Engineer: The target is FliS, a flagellar secretion chaperone from Litorivicinus lipolyticus. Its sequence is: MTQTNDSGVAHVTGTLAAKAYSNVNVSSQSGASKSRLILMLLDGALARMGAGEAAIQRKDFEAKATNLTRAMDITLALKASLDMESGGKLARNLKNVYDFVERTLLLVIARNDLEKLAQCRLHLNTIREGWVTVVDSELNPG
The starting design is a 63-residue minibinder: MKDIFKAFEAFFEHIARLEDSIEKYKEEGDEEAVEEYEEILEAYKGIFEELLEYLEKKLEKEE

This is the structural model for those sequences.
């Protein structure tokens, strides 16, 4: 696959988010804006998974479907934002994790499997924590 | 430094949990789950390595 670095937006090479998620469309050309959007999406997905877990526990299956479908939509948005052509191994590894979360959420919806839902939350939270570390280093080194 | 420790602690804990899950699936004879979880484990190790390399290069501050 031929790489391209003319995405129609000024190339921002100073942040990891700009490289891994170059398909995020924001009005700012700063990588910091892309980094914050990625964190907001991760937090949103995690919040929806938490609401879905609570819904399963109280047997509110309509709320489960609503919240877990929204979590899946957010995970799809994170995956769609990846630059598979120029994002390298990081983008590929992130895609593999997001694919796993999507497959596993379908099983949670079908089976109300709280252990698998906890695994999905752990996956996204682990990525989130790593991403926070990177963002902090880009904005406030040392 | 605190944020780095917290983030990597989460990675270490998650990797250990994945390794435990893989061992459980091996004992249960669930070969599909073993293969799937081993693939995810490798993805996480790769993500961790990429994040560390990025942070190390940034801290070196070569001109």
């Amino acid at each position: 696959m031929t790489q391209t670095n003319d995405s129609g937006v000024a190339h921002v090479t100073g942040t990891l988010a700009a490289k891994a998620y170059s398909n995020v469309n924001v009005s700012s050309q700063s990588g910091a804006s892309k980094s914050r959007l990625i964190l907001m999406l991760l937090d949103g997905a995690l919040a929806r998974m938490g609401a879905g877990e609570a819904a399963i526990q109280r047997k509110d299956f309509e709320a489960k479907a609503t919240n877990l479908t929204r979590a899946m939509d957010i995970t799809l948005a994170l995956k769609a934002s990846l630059d598979m052509e120029s994002g390298g191994k990081l983008a590929r590894n992130l895609k593999n994790v997001y694919d796993f979360v999507e497959r596993t959420l379908l099983l949670v919806i079908a089976r109300n499997d709280l252990e698998k839902l906890a695994q999905c939350r752990l996956h996204l939270n682990t990525i989130r924590e790593g991403w926070v570390t990177v963002v902090d280093s880009e904005l406030n080194p040392g | 430094m605190k944020d780095i420790f917290k983030a990597f602690e989460a990675f270490f804990e998650h990797i250990a949990r994945l390794e435990d899950s893989i061992e459980k699936y091996k004992e249960e004879g669930d070969e599909e789950a073993v293969e799937e979880y081993e693939e995810i484990l490798e993805a996480y190790k790769g993500i961790f390595e990429e994040l560390l390399e990025y942070l190390e290069k940034k801290l070196e501050k070569e001109e």
What is the site like?

Analyst: It is a mostly helical surface mixing hydrophobic and polar side chains. The structures and the changes in binding described here are all predictions, not measurements. The starting design has no reliably modelled position on the target.

Engineer: The first candidate carries I40S, in the binder's second helix. How does it fare?

Analyst: I40 has no dependable contacts to compare against. The candidate ranks lower than the start. It too lacks a settled pose, so contacts cannot explain the drop, and I40 stays.

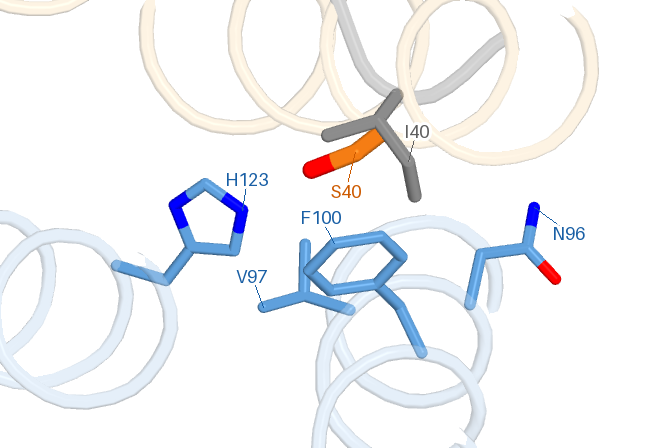
Binder change I40S near target N96, V97, F100 and H123, with the old side chain gray, the new one orange and target residues blue. The close-ups each come from a single predicted structure, whose polar contacts are dashed; the text counts only contacts that most of the models share.

Engineer: What about A10R, in the first helix?

Analyst: A10 likewise has no established partner. Predicted binding is reduced. The long, charged arginine leaves the placement just as uncertain, so the cause is unclear, and the start remains the incumbent.

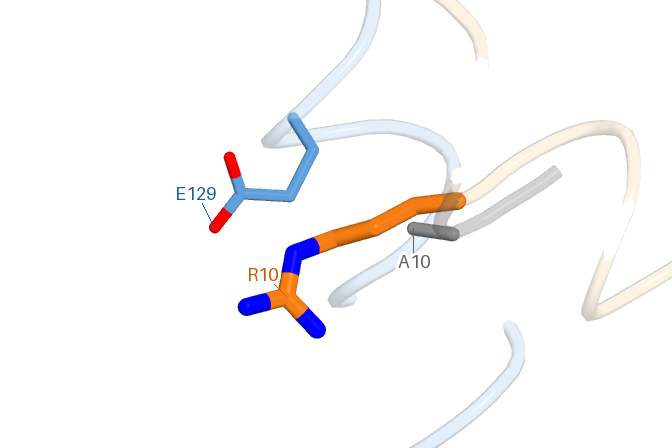
Binder change A10R near target E129.

Engineer: And A7V with E50D, one in each helix?

Analyst: Neither original residue can be assigned contacts. Together the changes have a negative predicted effect and are dropped. With the complex still ill-defined, I cannot single out the bulkier valine or the shorter acid.

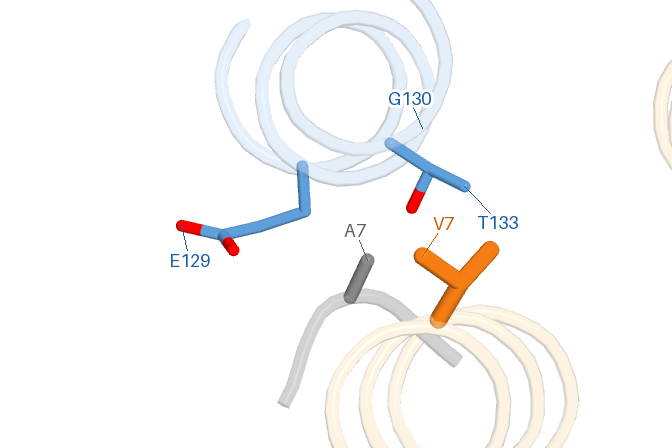
Binder change A7V near target E129, G130 and T133.

Engineer: Next is Y44N, in the second helix.

Analyst: Y44's partners are unknown as well. This candidate is predicted to bind far more tightly and becomes the incumbent. A credible pose emerges, with N44 hydrogen-bonding to target H123. Tyrosine may have fitted this spot poorly, though that does not establish a need for a polar residue.

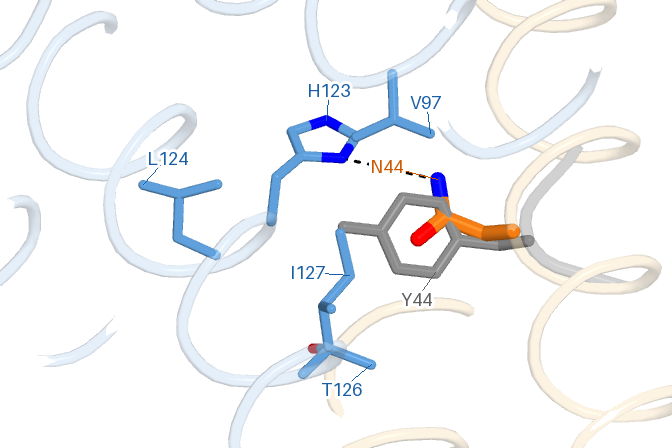
Binder change Y44N among target V97, H123, L124, T126 and I127.

Engineer: Farther along that helix, what does Y54W do?

Analyst: Y54 rests against target T15, L16 and V134 and hydrogen-bonds to E138. Tryptophan is predicted to destabilize the complex severely, so Y54 stays. The pose becomes unreliable, plausibly because the larger ring cannot reproduce tyrosine's combination of fit and a well-placed hydroxyl.

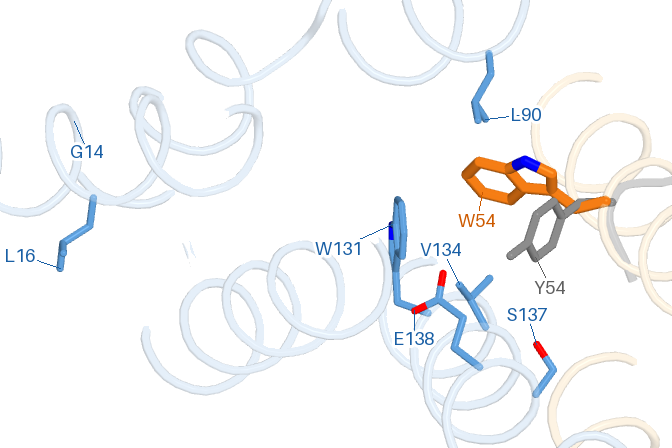
Binder change Y54W among target G14, L16, L90, W131, V134, S137 and E138.

Engineer: Suppose H14N, in the first helix, comes with E62N, in the tail.

Analyst: H14 contacts target L122, H123 and T126, with a hydrogen bond to H123, while E62 lies against P141. Predicted binding is improved, and both changes carry forward.

N14 keeps the L122 and H123 contacts and that bond but leaves T126, and N62 only grazes P141. Binder A10 now meets T126 and bonds to it through its backbone, and E13 reaches L122, while F11 loses T126 and Y37 loses Q119. The smaller N14 may let the helix settle differently, but neither change is tested alone.

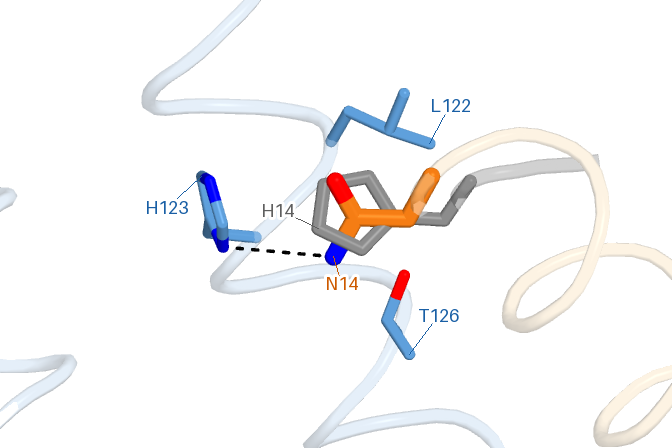
Binder change H14N beside target L122, H123 and T126.

Engineer: How does L51E turn out, in the second helix?

Analyst: L51 sits against target G130. The candidate ranks far lower and is set aside. No trustworthy pose remains. Glycine offers no side chain to pair with a charge, so partly burying a carboxylate there is probably costly.

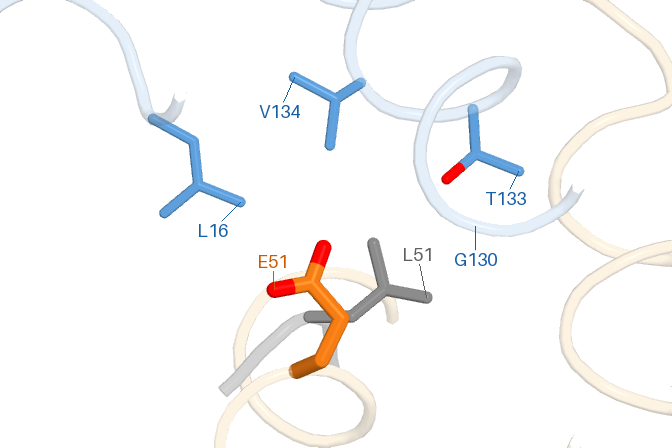
Binder change L51E, overlaid on the earlier design's pose, near target L16, G130, T133 and V134.

Engineer: Now take E39L and N44F, both in that same helix.

Analyst: E39 has no consistent target partner, and N44 has its bond to H123. The pair is predicted to stabilize the complex, giving a new incumbent.

L39 leans on target N96, and F44 fits against V97, H123, T126 and I127. Binder F11 regains T126, and N14 now touches and bonds to T126. N14's packing against H123 and L51's against G130 fall away. Covering a partly hydrophobic patch may outweigh N44's lost bond, although the credit cannot be divided. Since phenylalanine is accommodated, the original tyrosine's difficulty may have been its hydroxyl, but other positions have changed too.

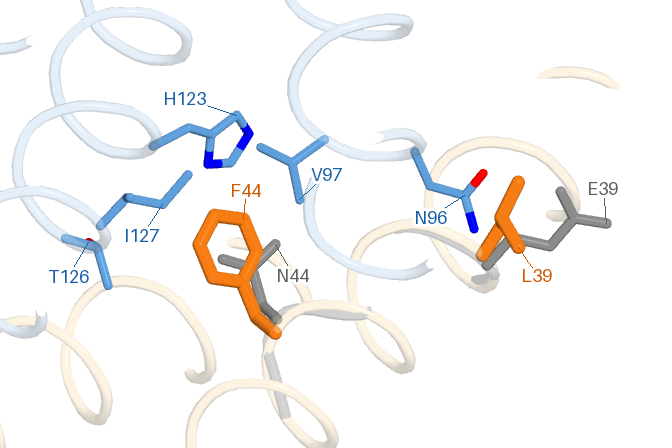
Binder changes N44F and E39L with target N96, V97, H123, T126 and I127.

Engineer: Back at position 40, what happens with I40F?

Analyst: In the incumbent, I40 nestles against target F100. Predicted binding is sharply reduced, so isoleucine stays. The model can no longer place the binder with confidence, perhaps because the ring crowds the interface. Serine also ranked lower, in a design without a settled pose, which tentatively suggests a medium-sized hydrophobe belongs here.

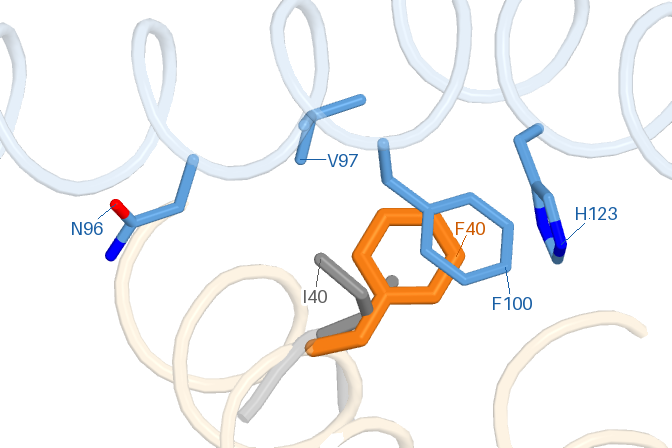
Binder change I40F near target N96, V97, F100 and H123.

Engineer: One helical turn along is A43S. What is its effect?

Analyst: A43 touches target N93. The predicted effect is positive, and S43 joins the incumbent. Serine preserves that contact and adds a hydrogen bond to N96. Its hydroxyl probably suits these polar amides while adding little bulk.

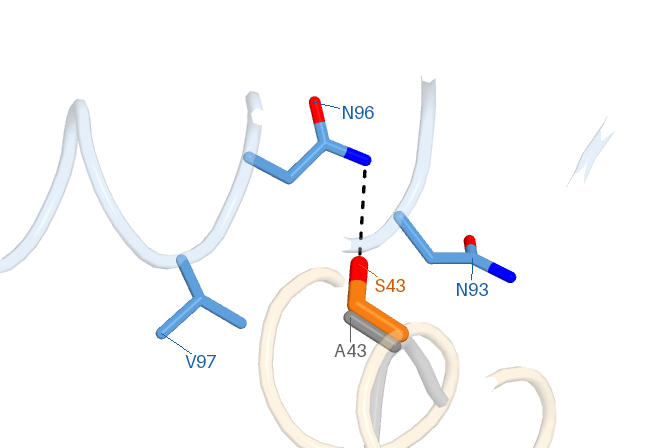
Binder change A43S beside target N93, N96 and V97.

Engineer: And K61A, near the end of the second helix?

Analyst: K61 makes no lasting contact with the target. Predicted binding is essentially unchanged, and the incumbent stands. Alanine finds no steady partner either, so this position seems to contribute little.

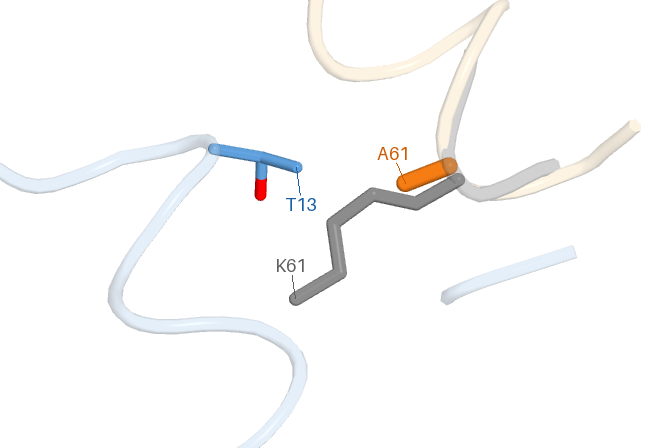
Binder change K61A near target T13.

Engineer: What about nearby L59I?

Analyst: L59 also has no regular target partner. The candidate ranks about level and is not adopted. Isoleucine likewise stays off the interface, where exchanging similar hydrophobes would be expected to matter little.

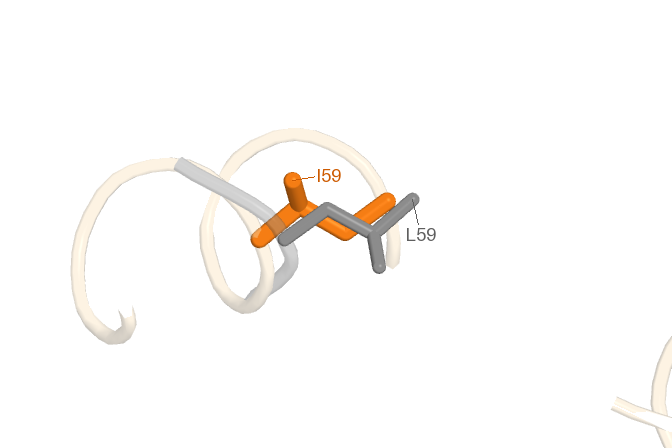
Binder change L59I, with no target residue close enough to draw.

Engineer: In the first helix, how does F11R compare?

Analyst: F11 lies against target T126. This candidate is predicted to bind much more weakly, so F11 is retained. Arginine only brushes T126, and binder N14 loses its bond to that residue, although Y54 gains one to E138. A flexible, charged chain is probably a poor substitute for a ring that covers this surface and may help position the helix.

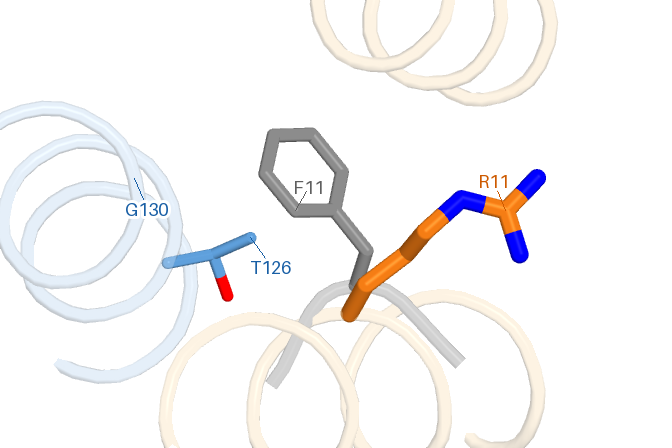
Binder change F11R near target T126 and G130.

Engineer: Then consider L55Q, in the second helix.

Analyst: L55 makes only glancing contact with target T133. The predicted effect is roughly neutral, and leucine stays. Q55 does form a hydrogen bond to T133, but at the interface's edge such a bond may merely replace one with water.

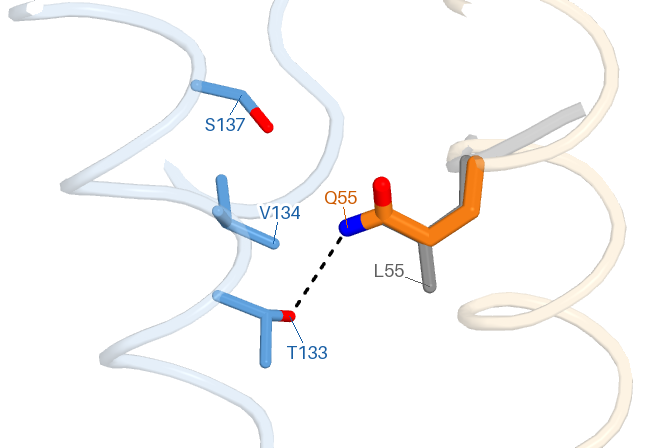
Binder change L55Q near target T133, V134 and S137.

Engineer: What comes of L51M together with K58L, along that helix?

Analyst: L51 now just skims target G130, T133 and V134, and K58 rests on S137. The pair ranks lower, and neither change is kept.

M51 settles against G130, and L58 meets S137 and E138. Binder Y54 trades its bond to S137 for bonds to E138 and the backbone of G14 and L16. These contacts do not readily explain the decline. Removing a positive charge near acidic E138 might contribute, but the changes cannot be separated.

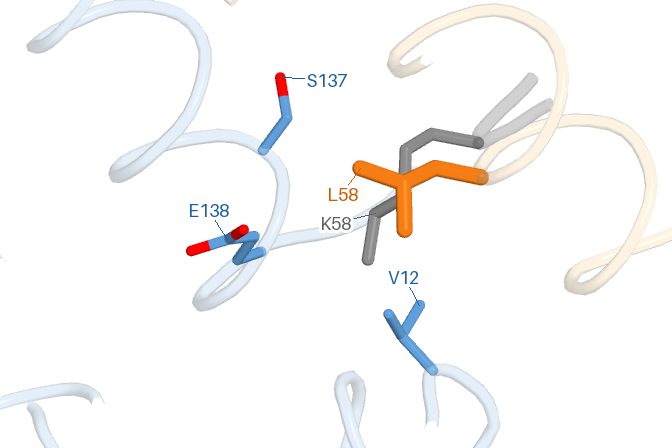
Binder change K58L near target V12, S137 and E138.

Engineer: And F44H, returning to position 44?

Analyst: F44 contacts target V97, H123, T126 and I127. Histidine is predicted to destabilize the complex, so phenylalanine stays. H44 keeps V97, H123 and T126 and hydrogen-bonds to H123, but it loses I127, and binder E13 loses L122. Because only this residue changes, the comparison suggests that nonpolar coverage is worth more here than that bond.

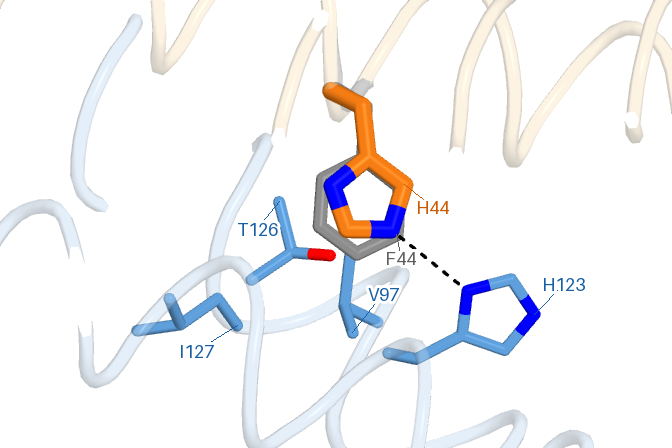
Binder change F44H among target V97, H123, T126 and I127.

Engineer: Which design is best overall?

Analyst: The incumbent established by A43S. Relative to the start it carries H14N, E39L, A43S, Y44F and E62N, has a confidently modelled interface, and is predicted to bind far more tightly. Its sequence is: MKDIFKAFEAFFENIARLEDSIEKYKEEGDEEAVEEYELILESFKGIFEELLEYLEKKLEKNE

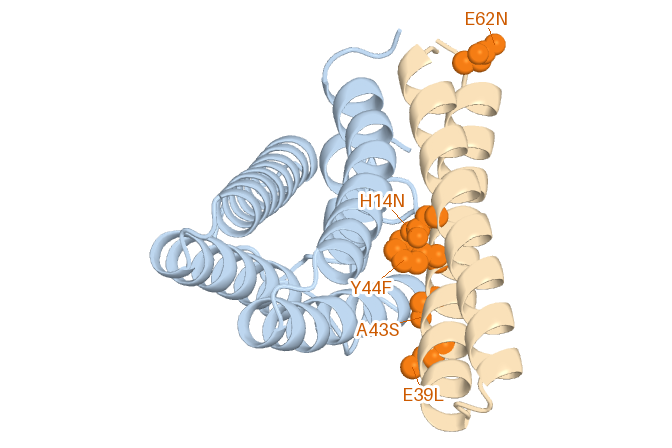
The final complex, with the target pale blue, the binder pale orange and side chains that differ from the start shown as orange spheres.

Engineer: So what does this target want from a binder?

Analyst: The predictions favor two helices presenting well-fitted hydrophobic side chains, bordered by polar ones. On the binder's second helix, that means a medium aliphatic I40 against target N96 and F100, a nonpolar F44 ring reaching V97 and I127, and I47 against L90 and L94. Y54 covers target L16 and V134 while bonding to S137, and a small hydroxyl at binder position 43 suits target N96.

On the first helix, the models favor F11 against target T126, with a small A10 beside it and the N14 amide bonding to H123 and T126. Salt bridges join binder E36 to target R103 and binder E50 to target K19, and binder Y37 bonds to target K116 and Q119, though none of these is tested alone.

The predictions argue against charge at binder positions 11 and 51, larger rings at 40 and 54, and giving up F44's coverage for a hydrogen bond. Binder positions 55, 59 and 61 tolerate the changes tried, but show no predicted gain.